Side-chain edits in a minibinder against a Bacillota phosphoesterase

The target was a phosphoesterase from Bacillota.

Target sequence: MKILVLSDSHGNIDNMIRAVERESPRAIFHLGDCWGDGQRLHERFPEIPFEQVPGNCDFLSREAAERLVCLEDKRILLCHGHTYGVKQSLIAAGYAAEEQNLDVFLFGHTHRPLVDMRGKTLFLNPGSIGDYAHSFYGVLTISGGRADARTVPLE

Starting binder sequence: SLLDEVKRFVRDELLPALQRAFGRRALIVPSVREDDDGDVWLIVNIYPSPRERIRLTFVFPADDGSVTLTIERTTVQ

Predicted complex (target, then binder):
Amino acid sequence: MKILVLSDSHGNIDNMIRAVERESPRAIFHLGDCWGDGQRLHERFPEIPFEQVPGNCDFLSREAAERLVCLEDKRILLCHGHTYGVKQSLIAAGYAAEEQNLDVFLFGHTHRPLVDMRGKTLFLNPGSIGDYAHSFYGVLTISGGRADARTVPLE
Amino acid sequence: SLLDEVKRFVRDELLPALQRAFGRRALIVPSVREDDDGDVWLIVNIYPSPRERIRLTFVFPADDGSVTLTIERTTVQ
Repeated sequence: MKILVLSDSHGNIDNMIRAVERESPRAIFHLGDCWGDGQRLHERFPEIPFEQVPGNCDFLSREAAERLVCLEDKRILLCHGHTYGVKQSLIAAGYAAEEQNLDVFLFGHTHRPLVDMRGKTLFLNPGSIGDYAHSFYGVLTISGGRADARTVPLE
Repeated sequence: SLLDEVKRFVRDELLPALQRAFGRRALIVPSVREDDDGDVWLIVNIYPSPRERIRLTFVFPADDGSVTLTIERTTVQ
């Protein structure tokens, strides 16, 4: 099962559309910055399950800052990352992953693509889909009791 | 706090039960939020298939023990 992971779109809907068309995902997760961009993407692909969380640019949002997702017995956290101070370190995120028994931790905010195993938890930052020179997205694959991730430059 | 209690309920009880009821291929996406009155909102989007969504909305009130549940089903053409 393939999940497209997008973050930090900052108004670039066209880049997100290209990513969806390229990957043909089972579901789309948008990790914030900005919520309105995600709404526009979902309007374009209403047949694809779509979930999002607010970023730091969504300061008036009443939406939950994070979501715990369950798929194939995998526990996946969706957040933007600003609430865990991910620009400074992954220490707080690491404690949260351990405390919640997470299999996957999805975050953005840094605009830096990352795939890393920390303990039993797979950390994925898709990078920024909205950056002009260096746009990235993430692909999370859950199959056969495994979670695998990759980051993909849009070009 | 009530928010922390609901988050633990989702993690330890609700998600495992929903995954068992809907199967391993269902995508289950909860969110938990506290409002200004201290009430806790639990919204669960369940996707048994790509074109079907079941939304559960629980409201846990801050001041009494009555929990409300709303169930909505949506099919995408």

All structures and binding effects described here came from computation, not from measurement.

The first mutant, L27V, was predicted to impair binding. In the baseline, L27 on the binder's first strand lay against the target's F29 and L71. The mutant could not be placed with confidence, but valine may be too short to reach these hydrophobic side chains.

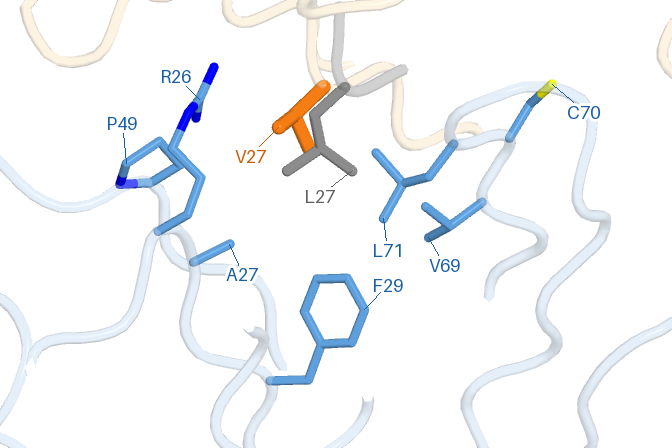
L27V near target R26, A27, F29, P49 and V69 to L71, with the old side chain gray, the new one orange and target residues blue. These views use one predicted model apiece and draw its polar contacts as dashes; the text goes by what most predictions agree on, which may be fewer bonds.

With Q19N, predicted binding was weaker. Q19, in the binder's first helix, had rested on target C70. Asparagine keeps the amide but is one carbon shorter, which may have cost that contact, although no reliable complex emerged to show it.

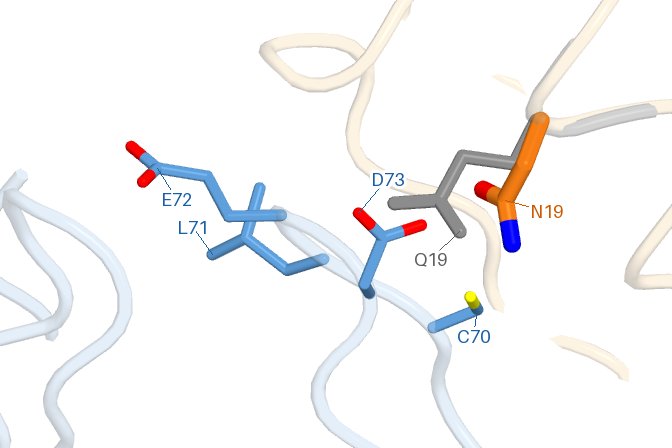
Q19N laid onto the earlier design's pose, near target C70, L71, E72 and D73.

Q19H+P50A was also predicted to impair binding. It put a ring in place of the glutamine touching target C70 and removed a loop proline that met target R26 and P49. The mutant's position was uncertain, and either edit could have been responsible.

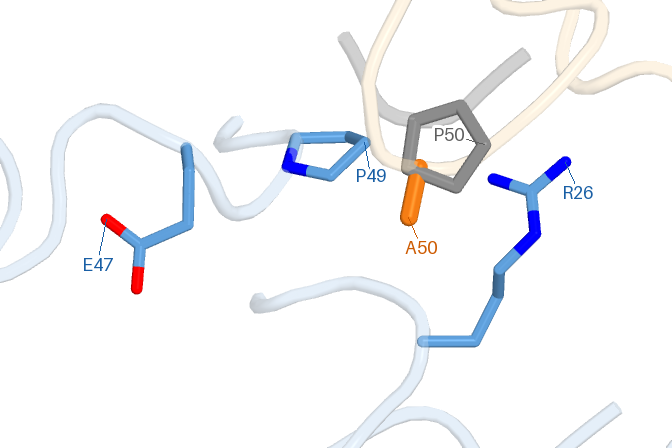
P50A near target R26, E47 and P49.

Predicted binding was weaker for L27T+Y47I. Threonine offered a short, polar side chain to target F29 and L71. On the binder's second strand, Y47 had covered target P49 and hydrogen-bonded to E51, a bond that isoleucine's side chain cannot make. Both losses are plausible, but no dependable model distinguished them.

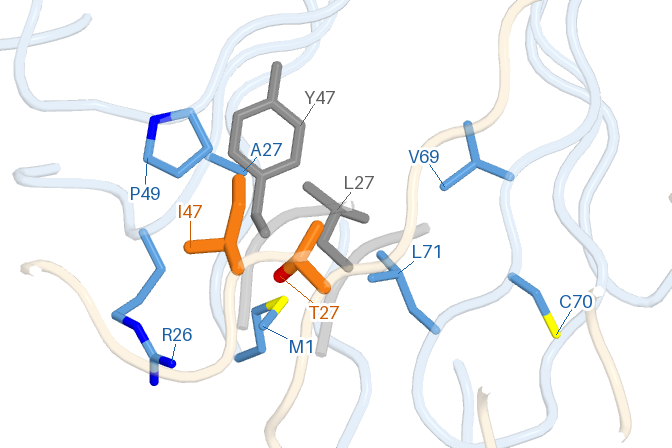
L27T+Y47I near target M1, R26, A27, P49 and V69 to L71.

Q19E+R24K was predicted to improve binding and became the baseline. E19 kept the contact with target C70, though it brought a negative charge close to D73. In the binder's loop, K24 preserved arginine's backbone hydrogen bond with target E72 and its salt bridge with D73, while its packing shifted from E72 to D73. Binder R11 also no longer sat close to the like-charged target R75. This mutant alone could not assign the gain to either edit.

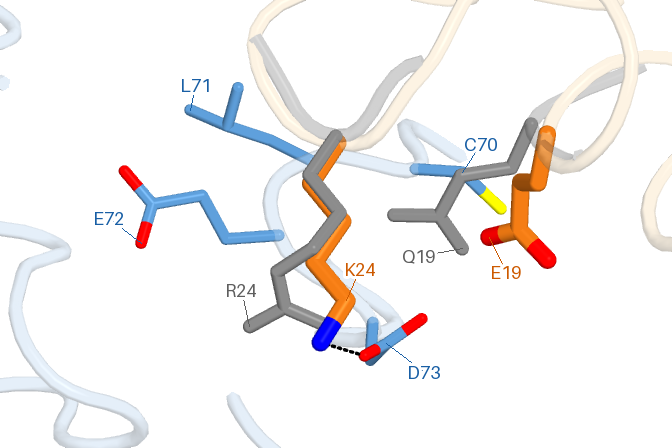
Q19E+R24K near target C70, L71, E72 and D73.

P16D gave stronger predicted binding and was carried forward. The proline, in the binder's first helix, had made no lasting contact, whereas aspartate formed a salt bridge with target R75. Binder L15 now touched R75 too, although V29 lost its contact with target R67. The new charge pair probably explains the gain, and removing a helical proline may have helped.

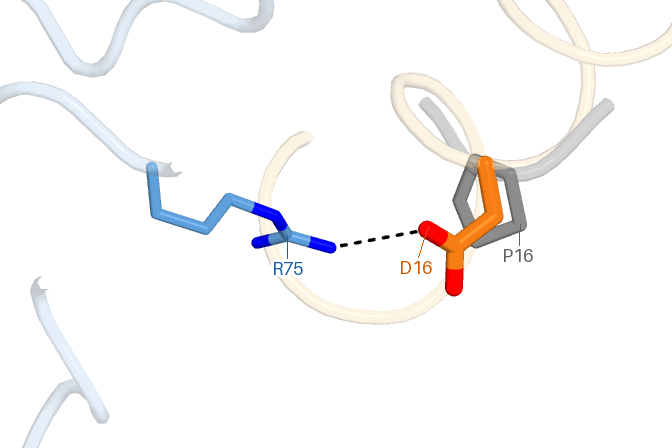
P16D near target R75.

A26D was predicted to impair binding severely. The binder's loop residue A26 had only grazed target C70 and L71, so lost contacts explain little, and the mutant had no well-defined placement. A charged group may be hard to accommodate there, or may have disturbed the loop.

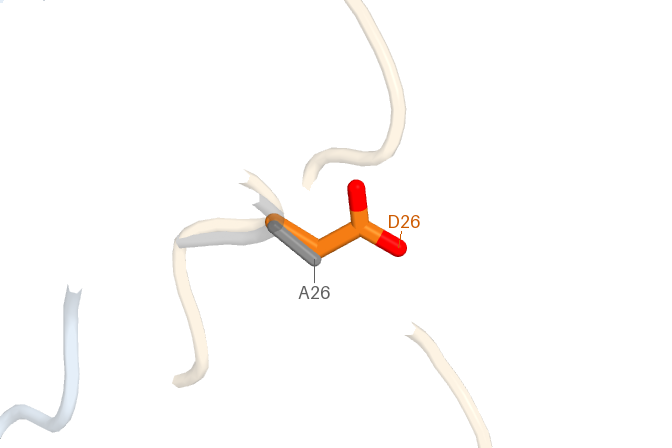
A26D, with no target residue close enough to be drawn.

For R25N, predicted binding was weaker. R25, in the same binder loop, only brushed target M1, R26 and L71 in this baseline, and asparagine did likewise while also skimming E72. These faint contacts did not account for the result.

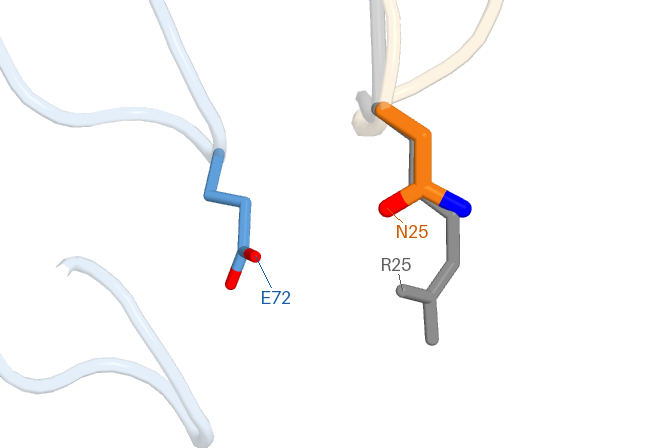
R25N near target E72.

L27F+Y47Q made predicted binding much weaker. F27 kept the contacts with target F29 and L71 and spread onto M1, R26, A27 and V69. Q47 still touched target P49 but no longer packed against or hydrogen-bonded to E51. Meanwhile, binder R11 and L15 lost target L68, and L15 also lost R75. The larger ring may have displaced the binder, but its effect could not be separated from the loss of the tyrosine.

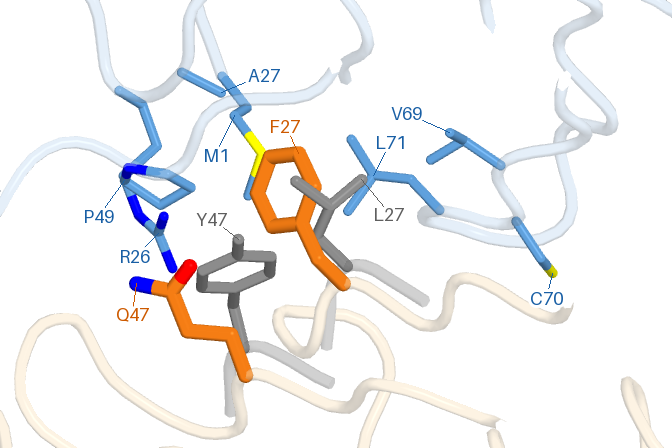
L27F+Y47Q near target M1, R26, A27, P49 and V69 to L71.

L15Q+V32A was predicted to impair binding greatly. From the binder's first helix, L15 had rested on target L68, C70 and R75, of which glutamine retained only C70. The salt bridge from binder D16 to target R75 disappeared, as did E19's packing on target C70 and D73, though V29 regained target R67. Strand position 32 scarcely reached target A64 with either side chain. Loss of the hydrophobic leucine therefore seems the likelier cause, although it was not tested alone.

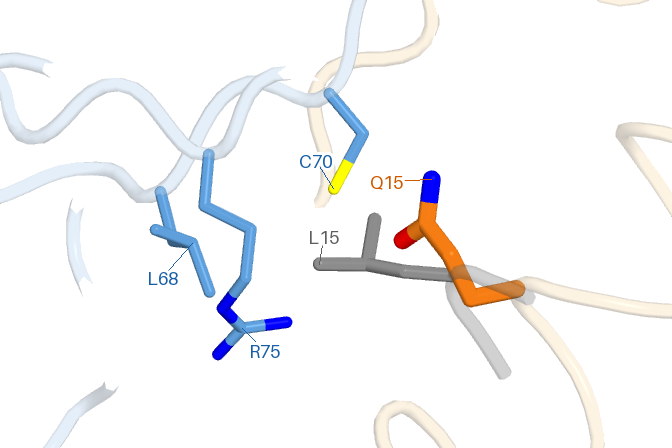
L15Q near target L68, C70 and R75.

With E19Y, predicted binding was far weaker. In this baseline, binder E19 lay against target C70 and D73 and hydrogen-bonded to the D73 backbone. The mutant yielded no trustworthy complex. Taken with the asparagine and histidine mutants, this suggested a site suited to the reach and flexibility of glutamate or glutamine.

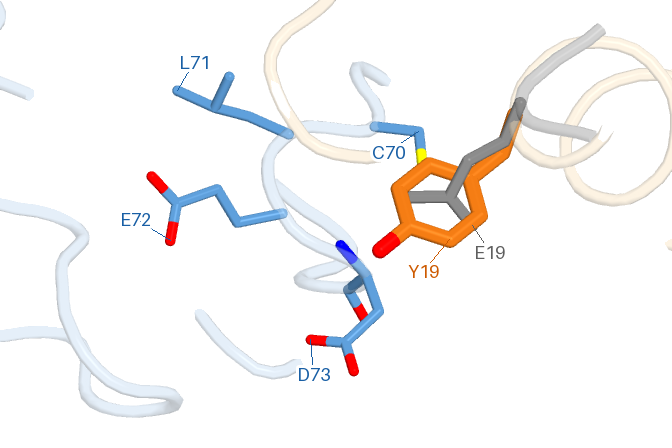
E19Y near target C70, L71, E72 and D73.

Y47E was predicted to impair binding sharply. It removed the binder's ring that lay on target P49 and E51, along with the hydroxyl able to donate a hydrogen bond to E51. How the mutant would sit was unclear, and glutamate might be repelled by E51. Since the mutants carrying uncharged isoleucine or glutamine had also fared poorly, the tyrosine itself probably mattered.

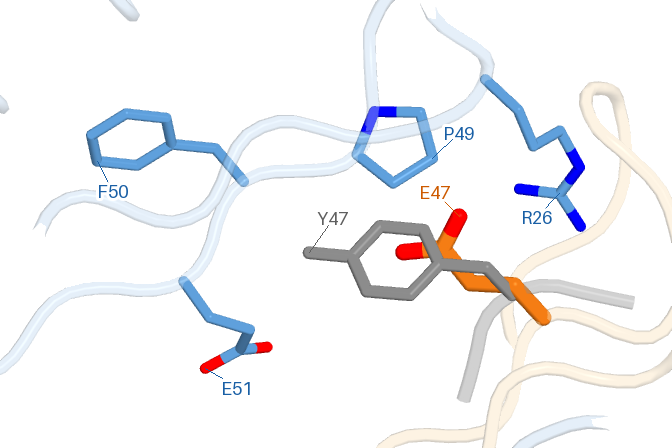
Y47E near target R26, P49, F50 and E51.

P30A gave much stronger predicted binding and became the baseline. P30, on the binder's first strand, had packed against target L68, but proline has no backbone NH to donate. A30 formed a backbone hydrogen bond with L68, probably extending the strand pairing already present between binder I28 and target C70. Further contacts appeared from binder R11, V29 and R33 to target Q100, R67 and E63, respectively, consistent with a better-seated strand.

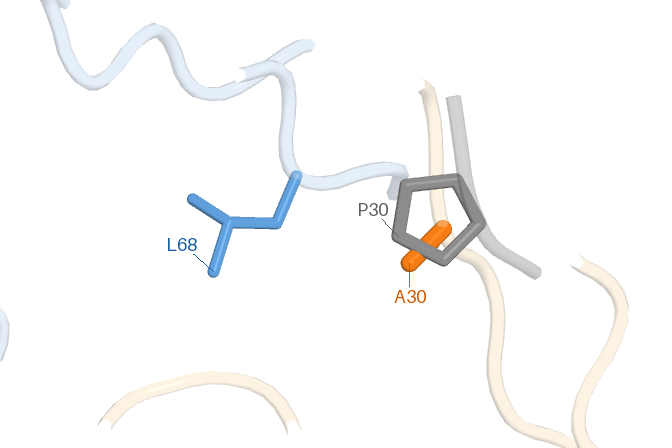
P30A near target L68.

I28L left predicted binding essentially unchanged and was not kept. Both residues made the backbone hydrogen bond with target C70, and leucine added packing against it without evident benefit. This strand position seemed to contribute mainly through its backbone.

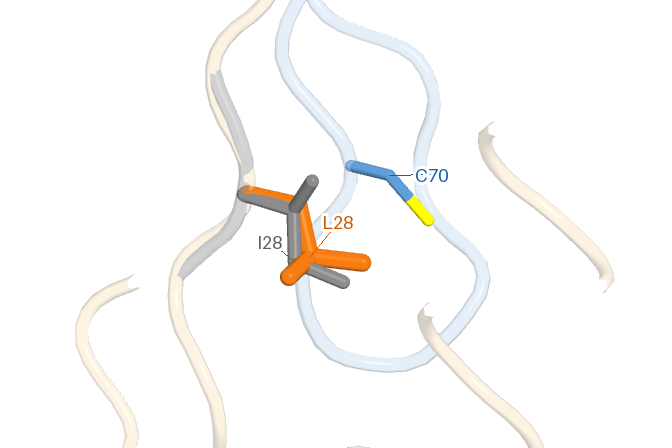
I28L near target C70.

Predicted binding also stayed about the same with E19Q, so the baseline retained glutamate. Glutamine kept the contact with target C70 and the hydrogen bond to the D73 backbone, shedding both the packing on D73 and the nearby like charge. Binder P50 also picked up target P49. Charge thus seemed unimportant at position 19, which hints that R24K supplied the earlier joint gain, although the baseline had since changed.

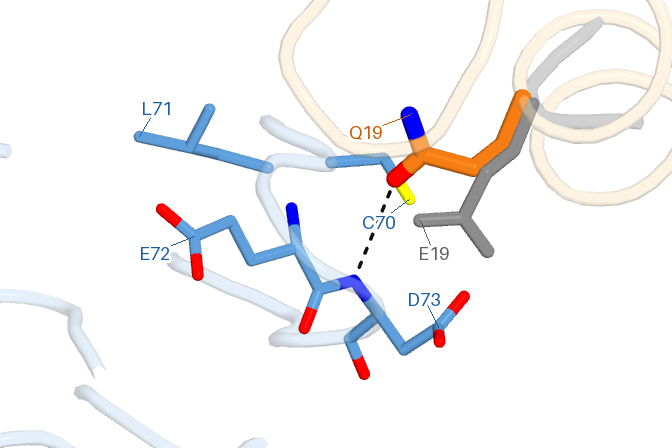
E19Q near target C70, L71, E72 and D73.

L15R+R33N was predicted to impair binding and was set aside. R15 still touched target C70 and R75 but lost L68 and brought a positive charge close to R75, whose salt bridge with binder D16 vanished. On the binder's first strand, N33 gave up target E63, kept A64 and hydrogen-bonded to the R62 backbone, while binder P50 gained target P49. The resemblance to the L15Q mutant pointed toward position 15, though R33N may have contributed.

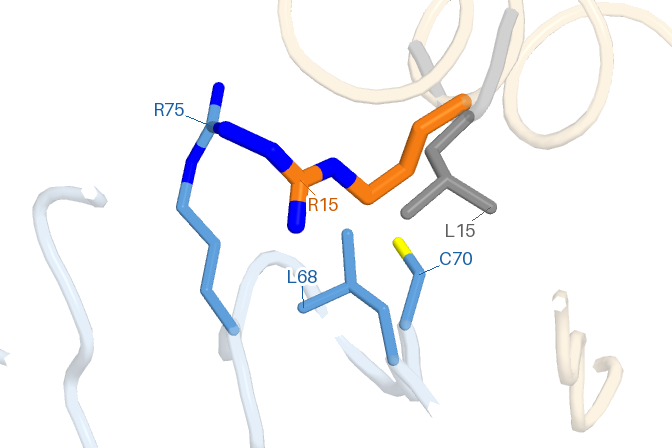
L15R near target L68, C70 and R75.

The best design overall carried P16D+Q19E+R24K+P30A. Its interface was modelled with confidence, and its predicted binding was much stronger than that of the starting binder.

Final binder sequence: SLLDEVKRFVRDELLDALERAFGKRALIVASVREDDDGDVWLIVNIYPSPRERIRLTFVFPADDGSVTLTIERTTVQ

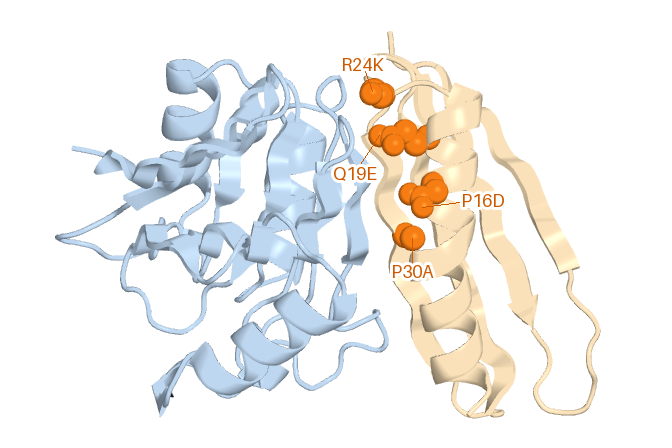
The whole final complex, with the target pale blue, the binder pale orange and the side chains that differ from the start as orange spheres.

The predictions favored a binder that paired a strand with the target's L68 to C70 segment through backbone hydrogen bonds from positions 28 and 30. Isoleucine or leucine served at 28, while 30 did best with a free backbone NH, as in alanine. Beside this strand, binder L27 suited the hydrophobic patch at target F29 and L71, and Y47 supplied a ring for target P49 and a hydrogen bond to E51.

On the binder's helix, the predictions favored leucine at 15 against target L68, C70 and R75, aspartate at 16 to pair with R75, and glutamate or glutamine at 19 beside C70 and D73. In the following loop, a positive residue at 24, lysine in the best design, paired with target D73, and R25 and A26 were best left alone. The substitutions to avoid were proline at 16 or 30, valine at 27, asparagine or tyrosine at 19, asparagine at 25, and acidic residues at 26 or 47. Polar or charged residues at 15, and the other replacements at 19, 27 and 47, also looked unfavorable, though they were seen only in paired edits.